The target is a bacterial ASCH domain-containing protein.

Target sequence: MTGSRQTIKTLSVKQPWAWAIAEGLKTIETRTWIPNHRGDILIVASLKPDKLLLDWLVEQRGKDILSEILYGKALAIVELVECRPMTKADEDAAMCPVYKGAFAWVLANVRKIEKPYPVKGRLGLYETRKPVDFEDLTK

Starting binder sequence: QIDKPWSDLSRAEKRTEFRRLWRELRAPVAAAIREAFPGISDDEVNDEVAALVFNKGEGLDDDV

This is the structural model for those sequences.
């Protein structure tokens, strides 16, 4: 009864992909590793952007697109339902080509956080403390 | 293609426009890689696109 009620498994994701997950566009995250955990995970926008894509998006749409882009903050809660080898059929949902060693992390039940809050990122699937208002964050 | 500024798009329009832009980016990057590395295999092109554009691949899974 301890630990899980006060913490949540957390994954840092580079922008703009963290935004895409929070918006329900990217429903598959990809990594070259998988966890034992299934269930809710907190999506945190990492401090490291996908710079090439962001620069290209600004070129296409202007700097206003950067208003969607937060860093170092919790953006959404998702349910990790399955981890399996990525296939070509996953590329649209992952918004990424299949690559050597890729695993598909299948996400569901996306809950966008209305007031993103700061979270210090770590490698892998780590635990973070739930804020006192955690149950109210997504509505 | 949507002509209004990003800030004027609805949420649904932003999602549609972002997916369109992602699809438009992928092909030119792959073509540039093939031009730079004649004889590269399709799987190697995909690995390079994943690494260069999406920061994905072996040793690239580190986020903070």
């Amino acid at each position: 009864m301890t630990g899980s009620r006060q913490t949540i498994k957390t994954l840092s994701v580079k922008q703009p992909w963290a935004w895409a997950i929070a918006e329900g566009l990217k429903t598959i995250e990809t990594r070259t590793w998988i966890p034992n955990h299934r269930g809710d995970i907190l999506i945190v926008a990492s401090l490291k952007p996908d710079k090439l894509l962001l620069d290209w998006l600004v070129e296409q749409r202007g700097k206003d697109i950067l208003s969607e882009i937060l860093y170092g903050k919790a953006l959404a809660i998702v349910e990790l339902v399955e981890c399996r080898p990525m296939t070509k059929a996953d590329e649209d949902a992952a918004m990424c080509p299949v690559y050597k060693g890729a695993f598909a992390w299948v996400l569901a039940n996306v809950r966008k956080i209305e007031k993103p809050y700061p979270v210090k990122g770590r490698l892998g699937l780590y635990e973070t403390r739930k804020p006192v208002d955690f149950e109210d964050l997504t509505k | 293609q949507i002509d209004k500024p990003w800030s004027d798009l609805s949420r649904a329009e932003k999602r549609t426009e972002f997916r369109r832009l992602w699809r438009e980016l992928r092909a030119p990057v792959a073509a540039a890689i093939r031009e730079a590395f004649p004889g590269i295999s399709d799987d190697e092109v995909n690995d390079e696109v994943a690494a260069l554009v999406f920061n994905k691949g072996e040793g690239l899974d580190d986020d903070v």

All structures and outcomes described here are model predictions, and none has been checked by experiment.

## Position 9

The replacement L9->K lowered predicted affinity. This binder loop leucine had only grazed the target's R61, and lysine made no lasting contact. The backbones of binder residues I2 and K4 also lost their hydrogen bonds to R61, so the cost may have come from loosening the binder's N-terminal loop.

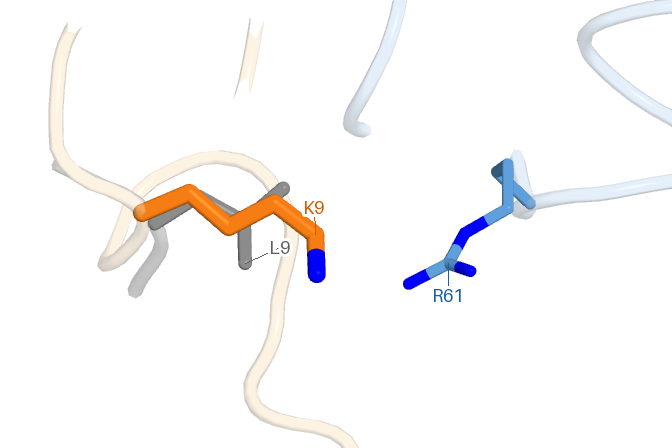
L9->K near the target's R61, with the old side chain in gray, the new one in orange and target residues in blue. The close-ups each come from a single predicted structure, whose polar contacts are dashed; the description keeps to bonds found in a majority of the models.

## Positions 18 and 54

With F18->E and F54->L, the mutant ranked far worse, and it could not be placed on the target with confidence. F18, in the binder's first helix, had nestled among the target's P16, W17, W19, L25, L57 and M95. F54, in the second helix, had touched the target's W17, C96 and P97. Putting a charge in F18's hydrophobic pocket was the likelier problem, though the pair was tested together.

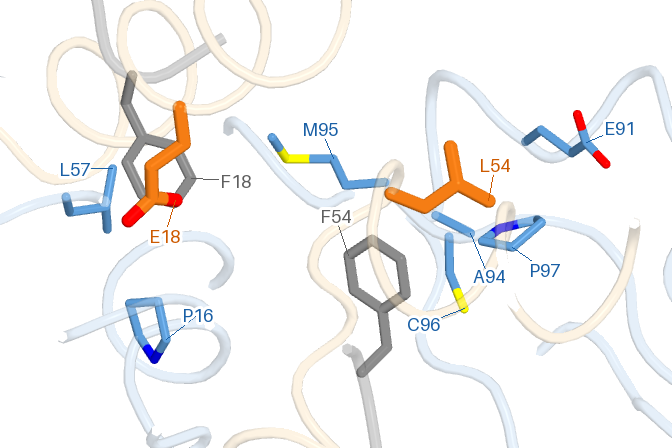
F18->E and F54->L laid onto the earlier pose, with target residues including P16, L57, M95, C96 and P97.

## Position 54

F54->S left predicted affinity about where it was. The small serine still reached the target's C96 but gave up W17 and P97. Apparently the interface did not depend on an aromatic ring here.

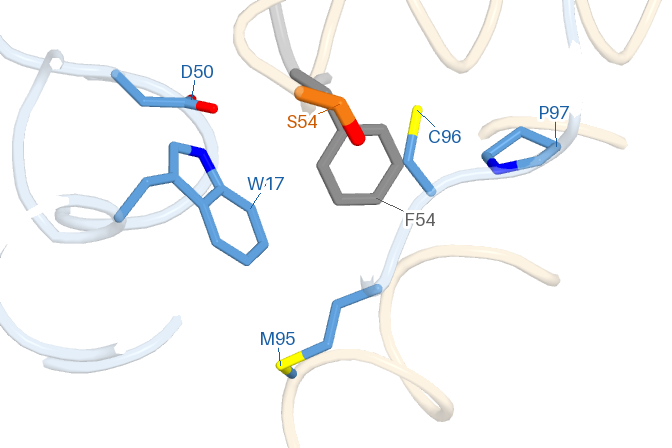
F54->S with the target's W17, M95, C96 and P97.

## Positions 47 and 50

Combining D47->W and A50->V in the second helix gave a poorer predicted binder. Tryptophan traded the aspartate's hydrogen bond to the target's K100 backbone for contact with Y99, while valine touched the target's P97 instead of Y99. The binder's K56 also lost its salt bridge to the target's E29. The added bulk may have displaced useful polar contacts.

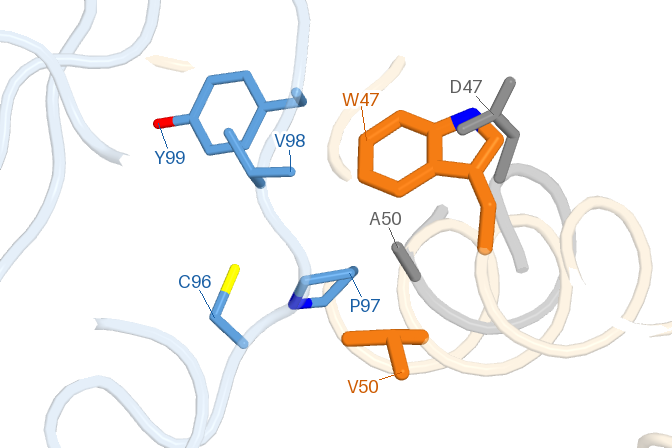
D47->W and A50->V beside the target's C96, P97, V98 and Y99, with the old binder laid onto the new pose.

## Positions 54 and 63

The mutant carrying F54->W and D63->Q ranked about level with the starting design, still the best design so far. Tryptophan kept the phenylalanine's contacts and added a hydrogen bond to the target's M95 backbone. In the binder's C-terminal loop, glutamine gave up the aspartate's salt bridges to the target's K14 and R31, hydrogen-bonding to the K14 backbone instead. Gains and losses may have cancelled, or both may have been small.

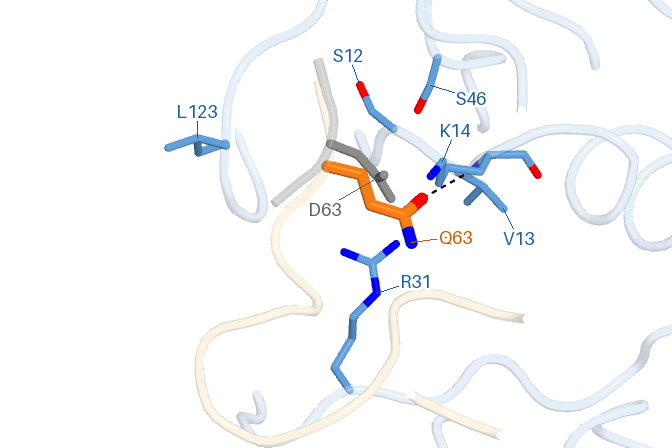
D63->Q with the target's S12, V13, K14 and R31.

## Positions 19 and 50

Predicted affinity fell with R19->V and A50->M. From the first helix, the arginine had hydrogen-bonded to the backbones of the target's L25 and D92. Valine has no side-chain donor and simply rested against L25. Methionine spread across the target's C96, P97 and Y99, but the binder's R26 lost its salt bridge to the target's E91. The extra hydrophobic contact seemingly did not pay for the lost polar bonds.

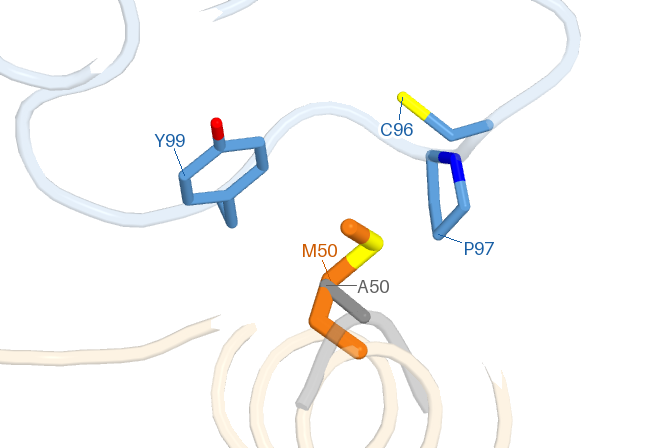
A50->M beside the target's C96, P97 and Y99.

## Position 25

L25->V in the binder's first helix raised predicted affinity, and this mutant became the best design so far. Leucine had leaned on the target's W56, and valine touched both W56 and L53. A compact hydrophobic side chain suits such a nonpolar patch, although so small a change in contacts does not fully explain the gain.

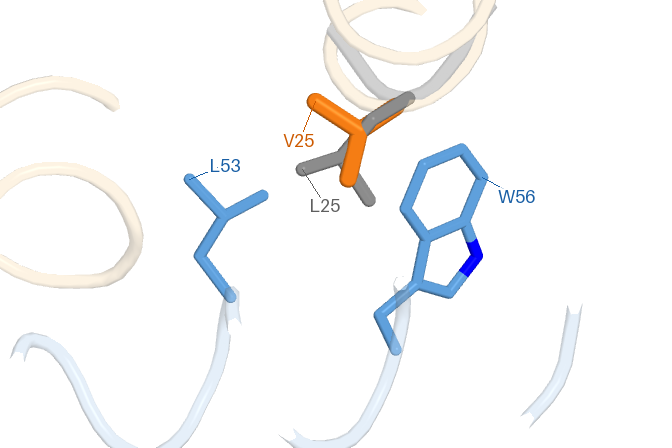
The binder's L25->V against the target's L53 and W56.

## Position 56

K56->L made a poorer predicted binder. This lysine, in the binder's C-terminal loop, had formed a salt bridge with the target's E29 and a hydrogen bond with the T30 backbone, while also lying against C96 and Y99. Leucine kept the nonpolar contacts and added the target's P97, but could make neither polar bond. Those bonds were probably worth more than relief from the like charge of the target's nearby R31.

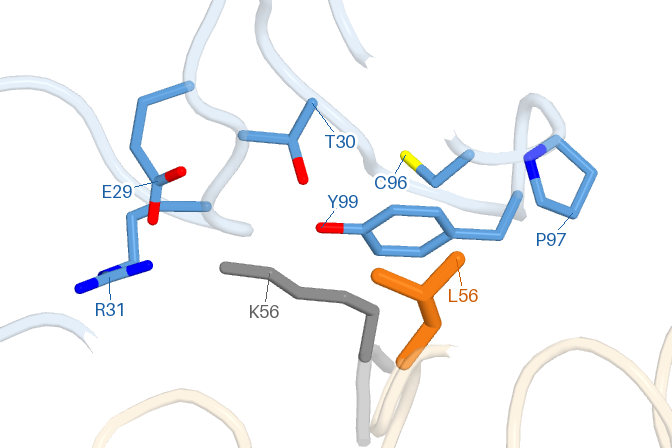
K56->L among the target's E29, T30, R31, C96, P97 and Y99.

## Positions 28 and 46

Together, P28->K and N46->D ranked better, and both were carried forward. In the second helix, aspartate kept the asparagine's contact with the target's P97 and gained a salt bridge to K88, despite the negative E91 nearby. In the first helix, proline had made no stable contact, and lysine only brushed the target's W56. The salt bridge could explain the gain, but so could removing a proline, which tends to strain a helix.

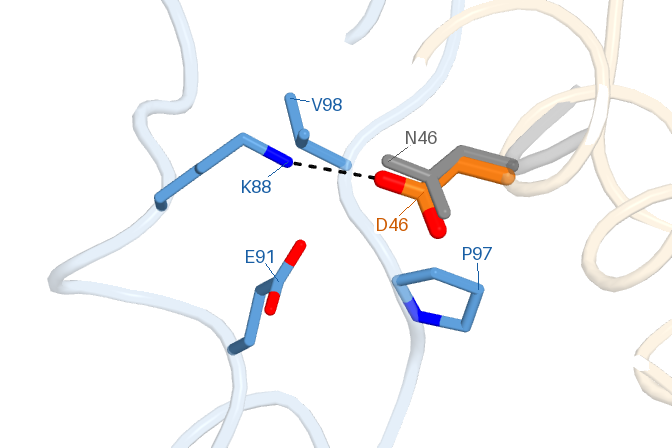
N46->D with the target's K88, E91, P97 and V98.

## Position 64

V64->F, at the binder's last residue, made little difference to predicted affinity. Valine had touched the target's G121 and L123, while its backbone hydrogen-bonded to S46 and L47. Phenylalanine added contact with the target's R122 but lost those bonds, which may have been an even trade.

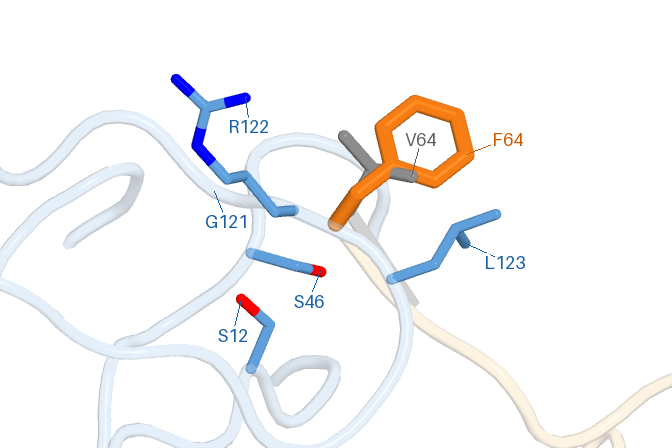
V64->F near the target's S46, G121, R122 and L123.

## Positions 54 and 63 revisited

Pairing F54->L with D63->E left the ranking essentially unchanged. Leucine held on to the target's W17 and C96 but not P97. The longer glutamate kept the salt bridge to the target's R31, lost the one to K14 and came close to the like-charged E29. Leucine being tolerated here suggests that F18->E drove the earlier steep fall.

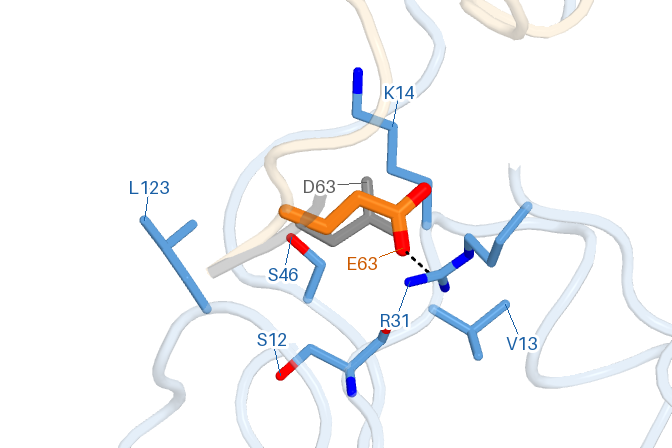
D63->E with the target's S12, V13, K14 and R31.

## Positions 54 and 58

The replacements F54->N and E58->P produced a better predicted binder, which took over as the best design so far. Asparagine stayed against the target's W17 and C96, let go of P97 and hydrogen-bonded to the M95 backbone. Position 58, in the C-terminal loop, hardly met the target: glutamate had skimmed T32, and proline skimmed T32 and K100.

Proline may have stiffened the loop, or a small polar side chain may have suited the target's backbone. Tryptophan at 54 had bonded to the same residue in a mutant that gained nothing, so that bond cannot simply be given the credit.

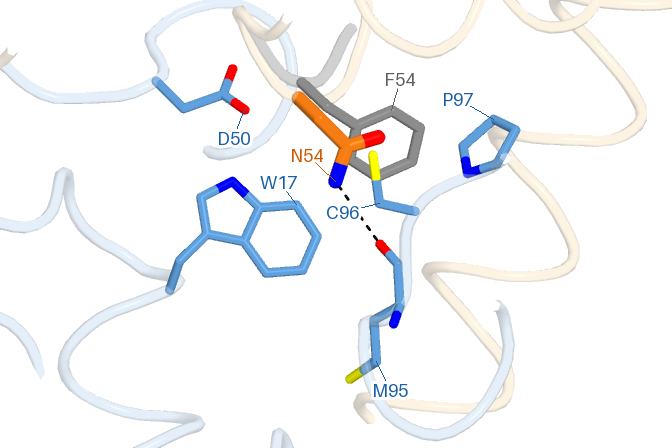
F54->N with the target's W17, M95, C96 and P97.

## Position 55

Predicted affinity held steady with N55->R, just beyond the second helix. Like asparagine, arginine touched the target's K14, and it also reached D50. No salt bridge formed with that aspartate, which may be why the added charge brought no benefit.

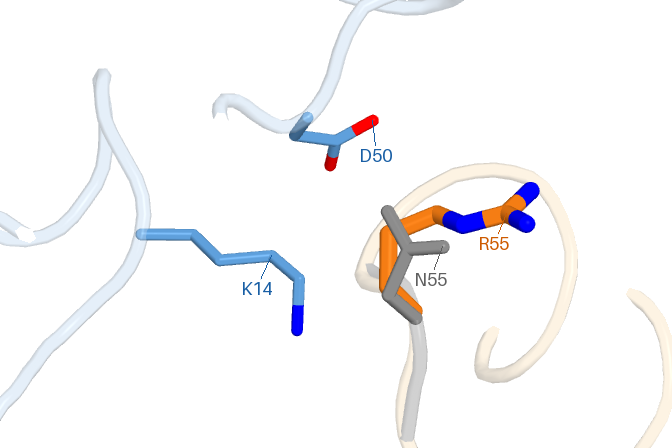
N55->R beside the target's K14 and D50.

## Positions 17 and 56

A mutant with E17->D and K56->R ranked about the same as the best design so far. In the first helix, the shorter aspartate kept the salt bridge to the target's R61, though it lost the glutamate's close packing there. Arginine preserved the lysine's bonds to the target's E29 and T30 backbone. At both sites, charge seemed to matter more than exact shape.

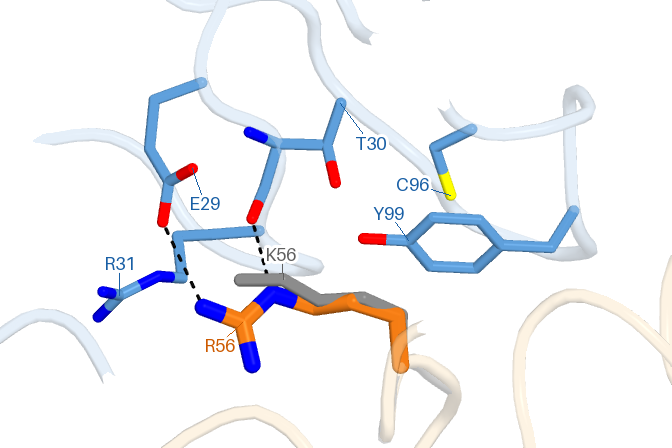
K56->R with the target's E29, T30, R31, C96 and Y99.

## Positions 23 and 25

R23->K and V25->L, both in the first helix, neither raised nor lowered predicted affinity appreciably. Lysine lost the arginine's salt bridge to the target's D92 and only just reached that residue. The restored leucine touched the target's L53 and W56, whereas valine by now touched only W56. Reaching L53 was therefore not special to valine, and its earlier advantage may have depended on the surrounding design.

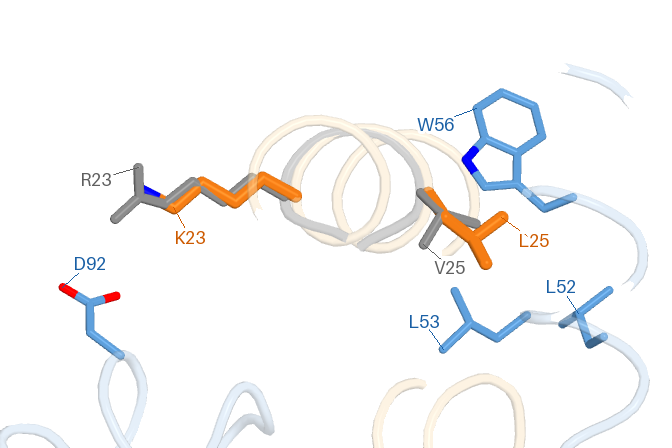
R23->K and V25->L with the target's L52, L53, W56 and D92.

## Positions 4 and 56

Predicted affinity dropped sharply with K4->P and K56->E, and the binder shifted on the target. Proline kept the N-terminal loop's backbone hydrogen bond from position 4 to the target's R61, although the binder's I2 lost its own. Glutamate abandoned the lysine's bonds to the target's E29 and T30, settling by R31 and hydrogen-bonding to T32. Repulsion from E29 would fit the leucine and arginine results at this position, but the proline may have contributed.

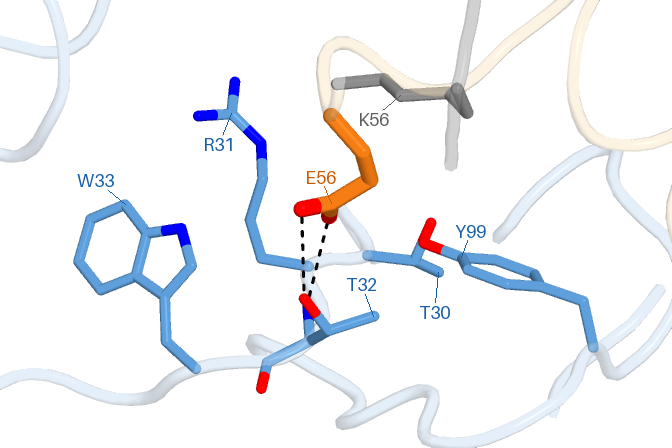
K56->E with the target's T30, R31, T32, W33 and Y99, with the old binder laid onto the new pose.

## Positions 2 and 62

I2->E and D62->W, near opposite ends of the binder, left the mutant's rank much the same. Position 2 lost its backbone hydrogen bond to the target's R61. At 62, where aspartate had made only glancing contacts, tryptophan lay against the target's W33, L123 and G124. The new packing may have been offset by the loss at position 2 and by the binder's V64 losing its backbone bond to the target's L47.

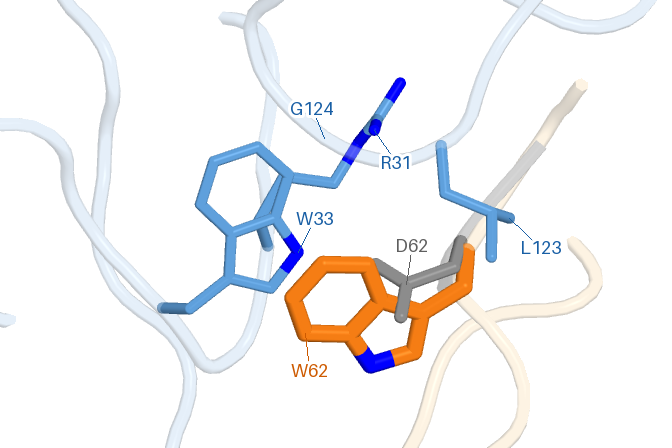
D62->W with the target's R31, W33, L123 and G124.

## Positions 19 and 21

With R19->Y and L21->F in the first helix, the mutant ranked worse. Tyrosine hydrogen-bonded to the target's D92 and stayed against M95, but lost the arginine's bonds to the L25 and D92 backbones. Phenylalanine kept the leucine's contacts with the target's L57, Q60 and R61, and met W56 through packing in place of a backbone hydrogen bond. As with R19->V, losing the arginine was a plausible cause, though neither replacement was tested alone.

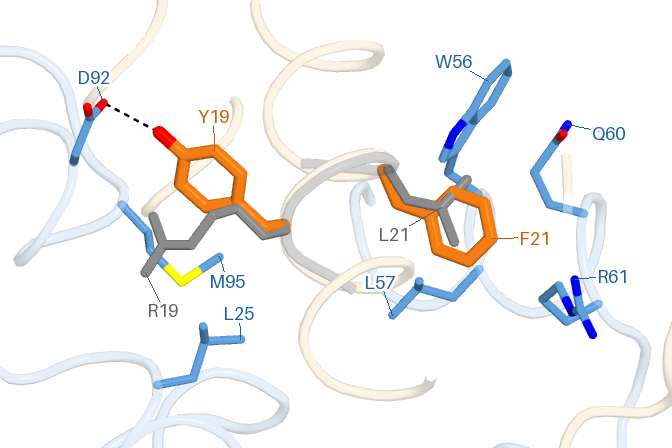
R19->Y and L21->F with the target's L25, W56, L57, Q60, R61, D92 and M95.

## The final design

The best design overall carried L25->V, P28->K, N46->D, F54->N and E58->P. It ranked far better than the start, and its interface was predicted with confidence.

Final binder sequence: QIDKPWSDLSRAEKRTEFRRLWREVRAKVAAAIREAFPGISDDEVDDEVAALVNNKGPGLDDDV

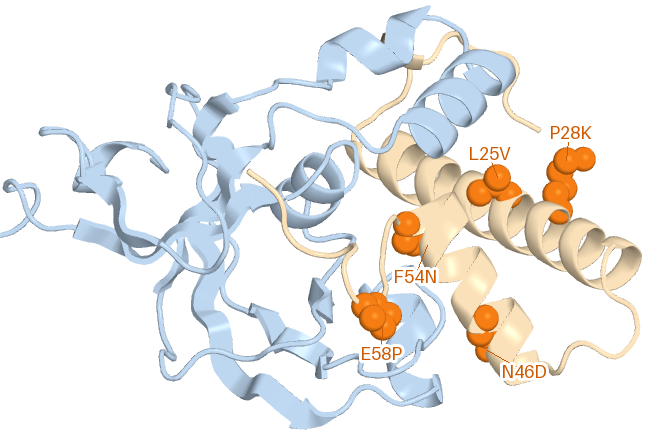
The final complex, with the target in pale blue, the binder in pale orange and the side chains that differ from the start as orange spheres.

The predictions favor a hydrophobic center surrounded by well-placed charges. The binder's F18 fills the pocket around the target's W17, W19 and M95, with W22 alongside. The binder's L21 and a valine or leucine at 25 cover the target helix bearing W56 and L57.

The clearest charge preference is for lysine or arginine at binder position 56, facing the target's E29 and T30 backbone. The predictions also favor keeping arginine at 19 for the target's L25 and D92 backbones. Acidic residues at 17 and 46 pair with the target's R61 and K88, respectively. Positions 54, 55 and 62 to 64 appear more forgiving, and the favored combinations put lysine at 28 with aspartate at 46, and asparagine at 54 with proline at 58.

The changes to avoid, on this evidence, are a charge at 18, a neutral or acidic side chain at 56 and lysine at 9. Added bulk at 47 and 50 also deserves caution, though it was only tried in pairs of replacements. Mutants that gained hydrophobic contact at the expense of hydrogen bonds or salt bridges repeatedly brought no predicted benefit.